Biochemist: Which surface of this bacterial HNH endonuclease does the minibinder cover?

The target is MTKKVKNDVTAGSFCVPPYHSDGKYNSTLEERIKRTPKENAIRGMWTGNRGESWYIPTNKSIIDILHIFELEGILYKAGIPDFSVCAKVTVSIENMNEIRRENFRKCDIKCAEIWSREKYEGKSRWTPSDVKQWRKENGYTWHERNDMVICDLVPTKINRFFGHLGGVSECKKYRMI

The starting binder is EEDDDDDDDDEERRRRRRRRRHRRELYEELRKKFERILKAINNGKNPEQAAKALIPFLKLLLIVFRR

In silico complex, binder last:
């Protein structure tokens, strides 16, 4: 039995806990804040307190990506970035663990089902391998959320630039408990 | 055959609304920050010290509105 099971019953098909839920993370606030970006002219600025406001980057490559989504920065709360605004797909997986390759496989399966149903890019049959190839070709990755259930398919550069502790870190800390 | 089951289109619309709300919240936060700085300048014990916050705030605005 993992601590990932929540009594959050706001949705019918799967439970999506409130973003930035307090007391539900195995990491501490201090640990999460420490991983967030620092303020400097090369990297960017916070609109308010570090880890509790928008981080506005100054890196042109990152700015250009955010502008595709009509965004100027990423909101952090409790040291956790909200990447859902950059997500192409959001899925839930069972038994998220510390092994990214296994989590990514589960995510690719769910994404393939969604894209096959949508006929994404005009293609009616997606396999998990097709999703993995698409991610590689388009510069996307799976971001495991801190709830250890939800994953967002987001630009790799965004996931890497906006420093954070994510779901894999939470899984590692859970295992050590 | 027409498929009205547009779950993914609805999800994309929710993401667009979330992005728009995010932008509005950012602009509102910047406006509130500016108002707090002005209030501190006009009504504070040390208006010169409060005014020093304008430089980093203006740099932030230049980054946000760089288009």
């Amino acid at each position: 039995m993992t601590k990932k099971v929540k009594n959050d019953v706001t949705a019918g098909s799967f439970c999506v806990p409130p973003y930035h839920s307090d007391g539900k993370y195995n990491s501490t606030l201090e640990e999460r804040i420490k991983r967030t970006p620092k303020e400097n002219a090369i990297r960017g600025m916070w609109t308010g307190n570090r880890g509790e406001s928008w981080y506005i980057p100054t890196n042109k490559s990152i700015i250009d990506i955010l502008h595709i989504f009509e965004l100027e920065g990423i909101l952090y709360k409790a040291g956790i970035p909200d990447f859902s605004v950059c997500a192409k797909v959001t899925v839930s997986i069972e038994n998220m663990n510390e092994i990214r390759r296994e989590n990514f496989r589960k995510c690719d399966i769910k994404c393939a089902e969604i894209w096959s149903r949508e006929k994404y890019e005009g293609k009616s049959r997606w396999t998990p391998s097709d999703v993995k190839q698409w991610r590689k070709e388009n510069g996307y990755t799976w971001h495991e959320r801190n709830d250890m259930v939800i994953c967002d398919l987001v630009p790799t550069k965004i996931n890497r630039f906006f420093g954070h502790l994510g779901g894999v870190s939470e899984c590692k800390k859970y295992r050590m408990i | 055959e027409e498929d009205d089951d547009d779950d993914d289109d609805d999800e994309e619309r929710r993401r667009r609304r979330r992005r728009r709300r995010h932008r509005r919240e950012l602009y509102e936060e910047l406006r509130k920050k500016f108002e707090r700085i002005l209030k501190a300048i006009n009504n504070g014990k040390n208006p010169e010290q409060a005014a020093k916050a304008l430089i980093p705030f203006l740099k932030l605005l230049l980054i946000v509105f760089r288009r």

Structural biologist: Its two helices cover a hydrophobic stretch including the target's M45, W54, I56 and V85, with acidic E70, E72 and D82 nearby. All structures and binding effects here are computed, not measured.

Biochemist: Is the R19Y+H22Y+L60M variant predicted to bind more strongly than the starting design?

Structural biologist: No, more weakly. In the first helix, R19 lies against the target's F69, L71 and V85 and hydrogen-bonds to the V85 backbone, whereas tyrosine only grazes F69. That loss may outweigh Y22's new contacts with the target's W54 and L71. M60 keeps leucine's partners. The binder also shifts, so blame is hard to assign.

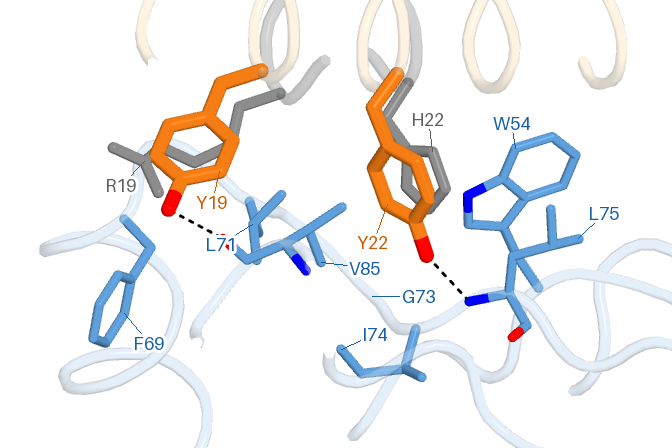
H22Y and R19Y near the target's W54, F69, L71, L75 and V85, with old side chains gray, new ones orange and target residues blue. Here and below, any dashes link polar atoms that lie close in one sampled model; some don't hold up in repeat predictions, and the text doesn't count them.

Biochemist: Does D8E+P56L+L60I strengthen binding?

Structural biologist: Yes, greatly, in the prediction, and this variant becomes the incumbent. In the second helix, P56 hardly reaches the target's M45, while leucine settles against E39, A41 and M45. I60 keeps the target's M45 and I56, trading T47 for G44. E8 loses aspartate's salt bridge to the target's R117. Better hydrophobic packing is a plausible cause, but the pose moves and no mutation is isolated.

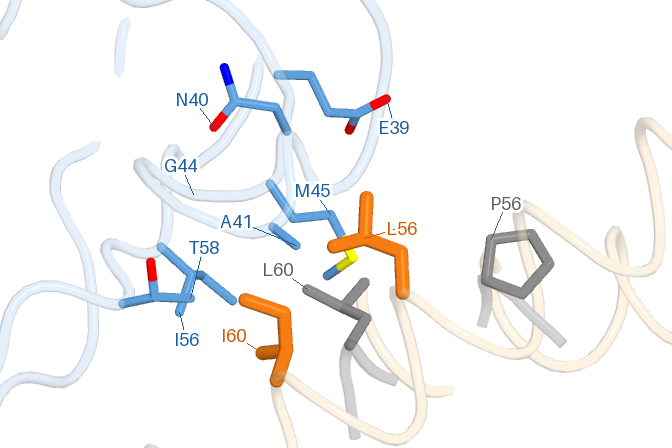
L60I and P56L beside the target's E39, A41, G44, M45 and I56.

Biochemist: Does R36N favour binding or disfavour it?

Structural biologist: It is predicted to disfavour it. The binder's R36 hydrogen-bonds to the backbone of the target's T47, and asparagine makes no lasting contact. It is probably too short to reach.

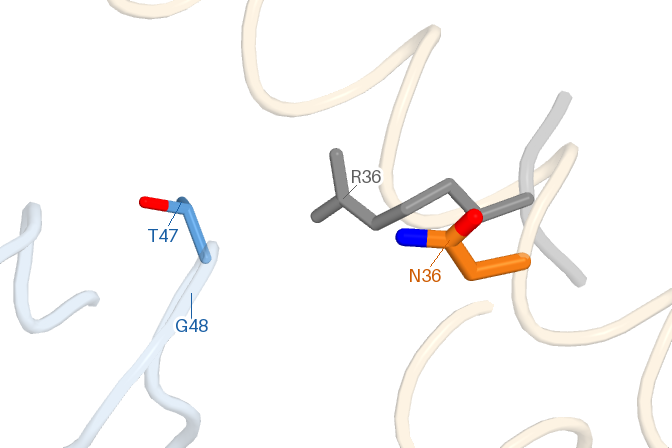
R36N near the target's T47 and G48.

Biochemist: What does K33Q+I60T+I63V do to affinity?

Structural biologist: Predicted affinity falls sharply, and no reliable bound arrangement emerges. In the incumbent, K33 rests on the target's M45 and T47 and bonds to the W46 backbone, while binder I60 and I63 cover the target's M45, I56 and T58 between them. Shrinking both isoleucines and removing a charge may weaken this region too much.

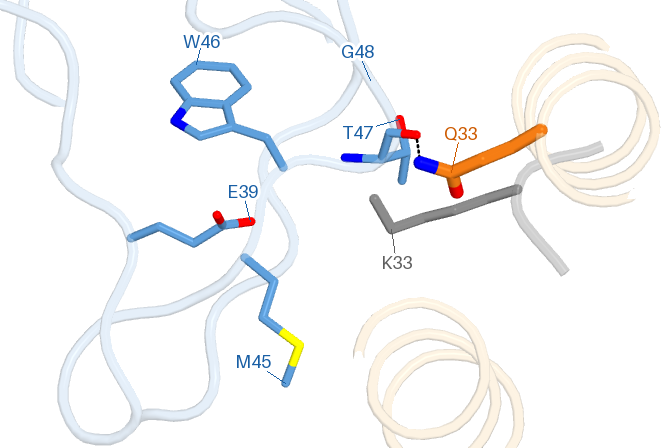
K33Q near the target's E39, M45, W46 and T47.

Biochemist: Does R18K+L26F+K33R improve binding, or is it a liability?

Structural biologist: Neither; it is computed to be neutral, so the incumbent stays. K18 gains a salt bridge to the target's D82, R33 gains one to E39, and F26 keeps leucine's partners W54, I56 and E72. Meanwhile the binder's R23 swaps the target's E72 for E70. Added salt bridges need not bring a net gain.

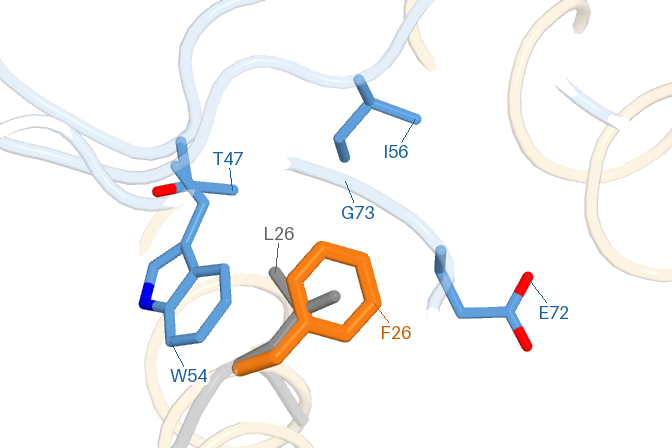
L26F beside the target's W54, I56 and E72.

Biochemist: Does E11Q tend to improve or spoil binding?

Structural biologist: It seems to do neither in the model, and is not kept. Neither side chain touches the target consistently, which may explain why the charge is dispensable.

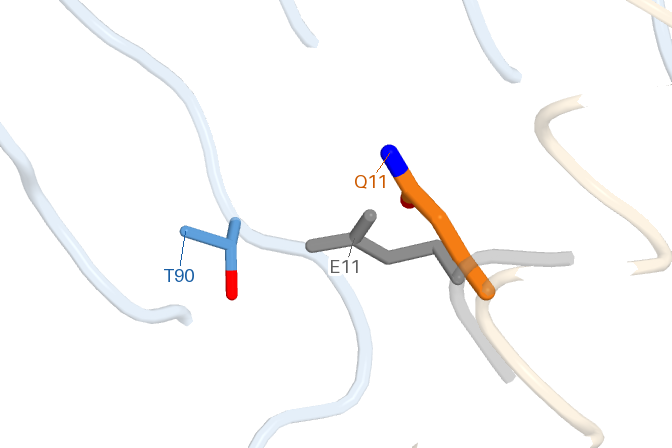
E11Q with the target's T90.

Biochemist: Is R19Q+R23P+E29K a stronger binder than the incumbent?

Structural biologist: No, it is predicted to be much weaker, with no dependable placement. It replaces R19 on the target's F69, L71 and V85, R23 with its salt bridge to E72, and E29 on W54. Proline may also disrupt the first helix, though any of these mutations could contribute.

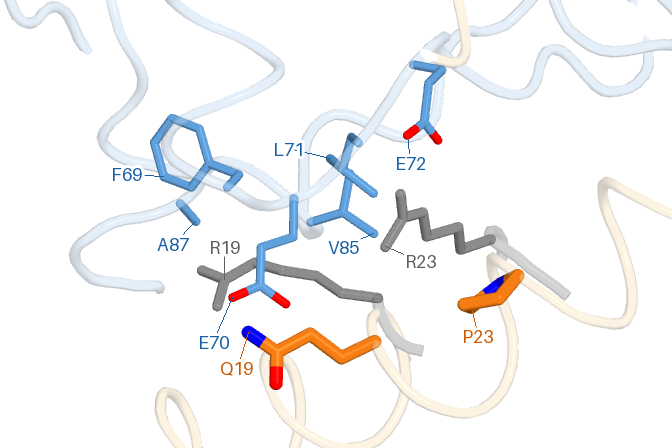
R19Q and R23P, with the variant laid onto the earlier design's pose, near the target's F69, L71, E72 and V85.

Biochemist: Does H22R+R36W+L56N strengthen binding?

Structural biologist: No, modelled binding gets much weaker and the binder shifts. R22 forms a salt bridge with the target's D82 but leaves V85. W36 loses the bond to the target's T47, and polar N56 merely brushes M45, where leucine also covers E39 and A41. Those losses probably outweigh the new charge pair.

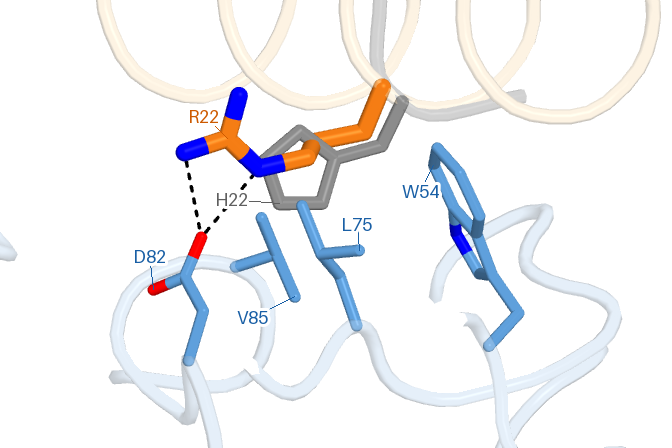
H22R among the target's W54, L75, D82 and V85.

Biochemist: Does E29Y favour binding or disfavour it?

Structural biologist: The prediction disfavours it heavily. The binder's E29 lies against the target's W54, and with tyrosine there no trustworthy complex forms. The ring may be too bulky, but without a pose the contacts cannot settle that.

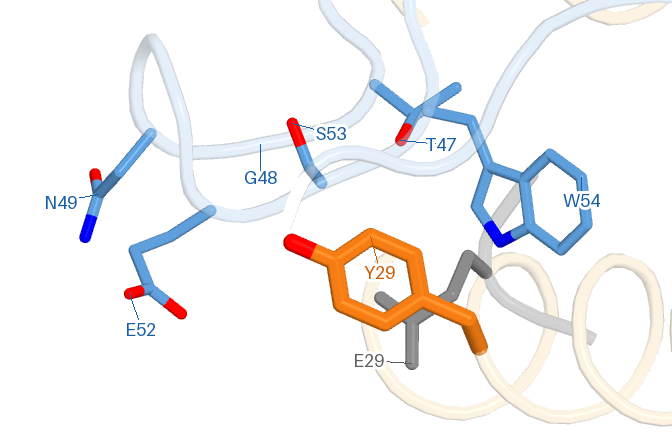
E29Y near the target's T47, G48 and W54.

Biochemist: How does H22V affect affinity?

Structural biologist: Computed affinity decreases. Histidine spans the target's L75, D82 and V85, whereas valine touches only W54. Since the larger tyrosine and arginine also appear in losing variants, albeit with other mutations, I suspect histidine's particular shape and polarity suit this spot.

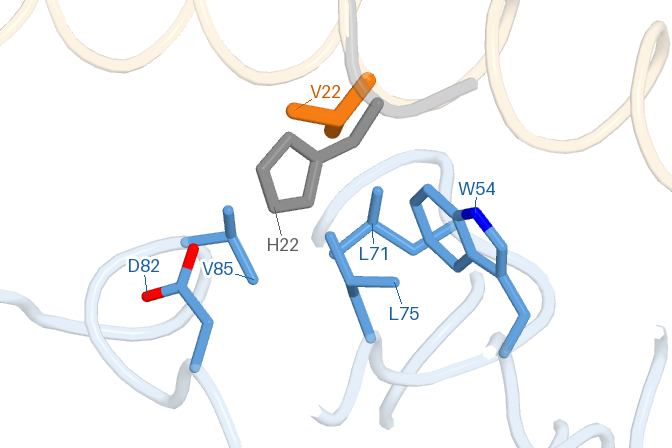
H22V among the target's W54, L75, D82 and V85.

Biochemist: Is R18V+F57M+F65I an improvement or a liability?

Structural biologist: Neither, by prediction, and the incumbent stands. V18 retains only a glancing contact with the target's V85, M57 takes over phenylalanine's contact with M45, and I65 lets go of E72. These binder positions appear fairly tolerant.

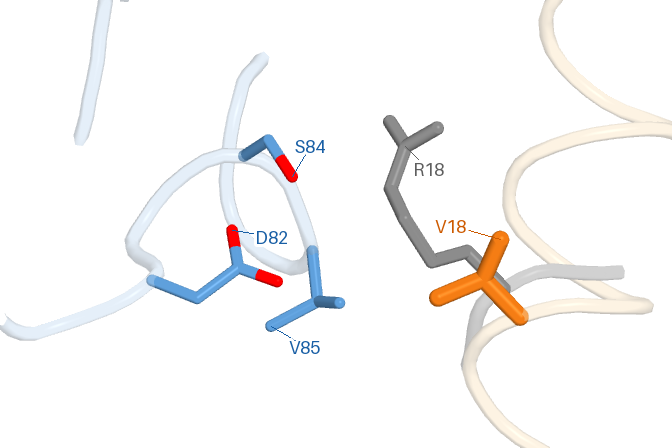
R18V near the target's D82, S84 and V85.

Biochemist: Would Y27R improve or spoil binding?

Structural biologist: It is predicted to improve it, and this variant becomes the incumbent. The binder's Y27 touches and hydrogen-bonds to the target's E72; arginine makes a salt bridge instead. A positive partner probably suits that carboxylate better. The binder's L26 also picks up the target's G73.

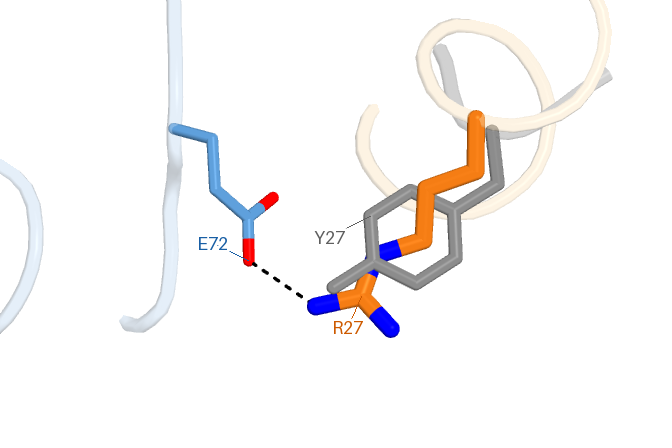
Y27R beside the target's E72.

Biochemist: Is R18K+R23K+K59E stronger than the incumbent?

Structural biologist: No, it is modelled as weaker. K18 again pairs with the target's D82. K23 forms a salt bridge to E72 but gives up arginine's contact with E70, and E59 loses lysine's hydrogen bond to the target's A41 backbone. R18K also occurs in a neutral variant, so the other mutations are likelier culprits.

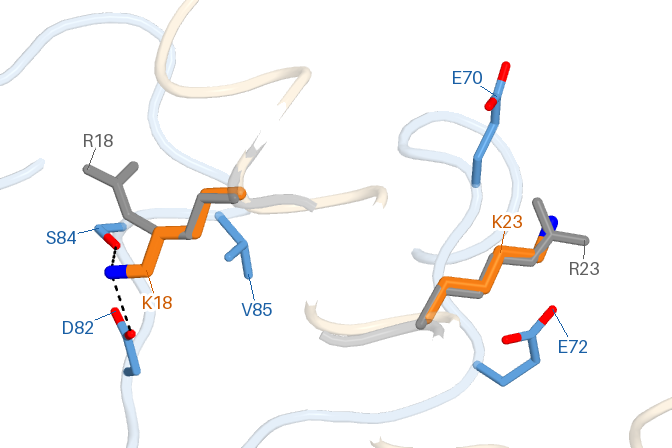
R18K and R23K near the target's E70, E72, D82, S84 and V85.

Biochemist: Does R23F+L26F+E29S strengthen binding?

Structural biologist: No, predicted binding weakens. R23 lies along the target's E70 and E72, while phenylalanine scarcely meets E72. F26 keeps the target's W54, I56 and E72 but loses G73, and S29 stays on W54 and adds a hydrogen bond to T47. Removing a cation beside the glutamates may be the cost, though the binder's R19 also loses some packing.

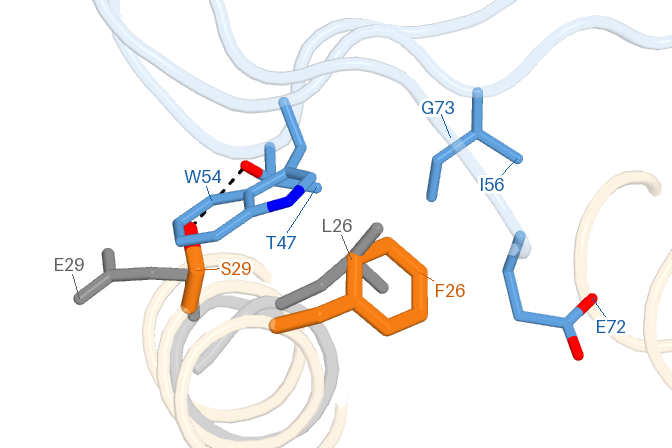
L26F and E29S near the target's T47, W54, I56, E72 and G73.

Biochemist: Does E8K+R15E+V64L favour binding or disfavour it?

Structural biologist: It strongly disfavours it in the model. K8 loses contact with the target's E118, despite the opposite charge, and E15 loses arginine's faint contacts around A87 and T90. Binder V64 sits against the target's I56, I63 and E72, but leucine keeps only E72. The binder's R19 also leaves F69 and V85. Leucine may fit poorly, though the charge reversals could matter too.

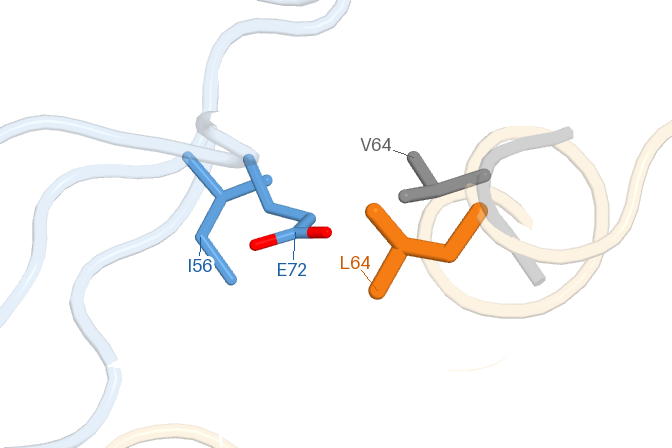
V64L, with the old binder laid onto the new pose, beside the target's I56 and E72.

Biochemist: Which design is best overall?

Structural biologist: The one carrying D8E+P56L+L60I+Y27R, which has a confidently modelled interface and is predicted to bind far better than the start.

Its sequence is EEDDDDDEDDEERRRRRRRRRHRRELREELRKKFERILKAINNGKNPEQAAKALILFLKILLIVFRR

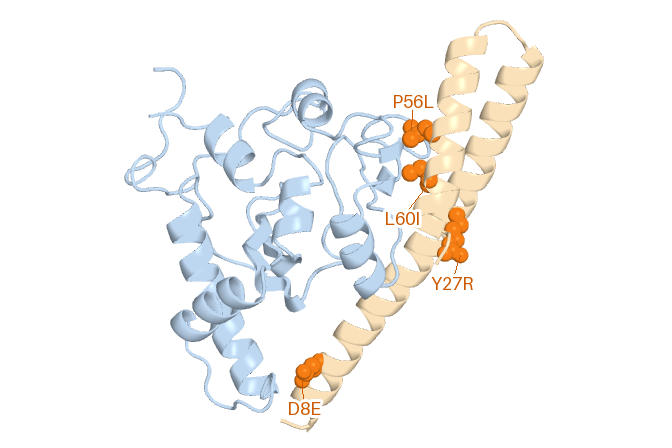
The whole final complex, with the target pale blue, the binder pale orange and side chains that differ from the start as orange spheres.

Biochemist: What does this target want from a binder?

Structural biologist: The predictions favour compact hydrophobic side chains at binder positions 56, 60 and 64, covering the target's M45 and I56, and positive ones at 23 and 27 beside its E70 and E72. They also favour long basic residues at 19, 33 and 36, which reach the target's backbone, along with histidine at 22 and glutamate at 29. Binder positions 11, 18, 57 and 65 look more forgiving.

Single mutations give the firmest evidence: choose arginine at 27, and avoid asparagine at 36, valine at 22 and tyrosine at 29. Combined mutations argue more tentatively against polar residues at 56 or 60, proline within the first helix, and giving up packing for a salt bridge.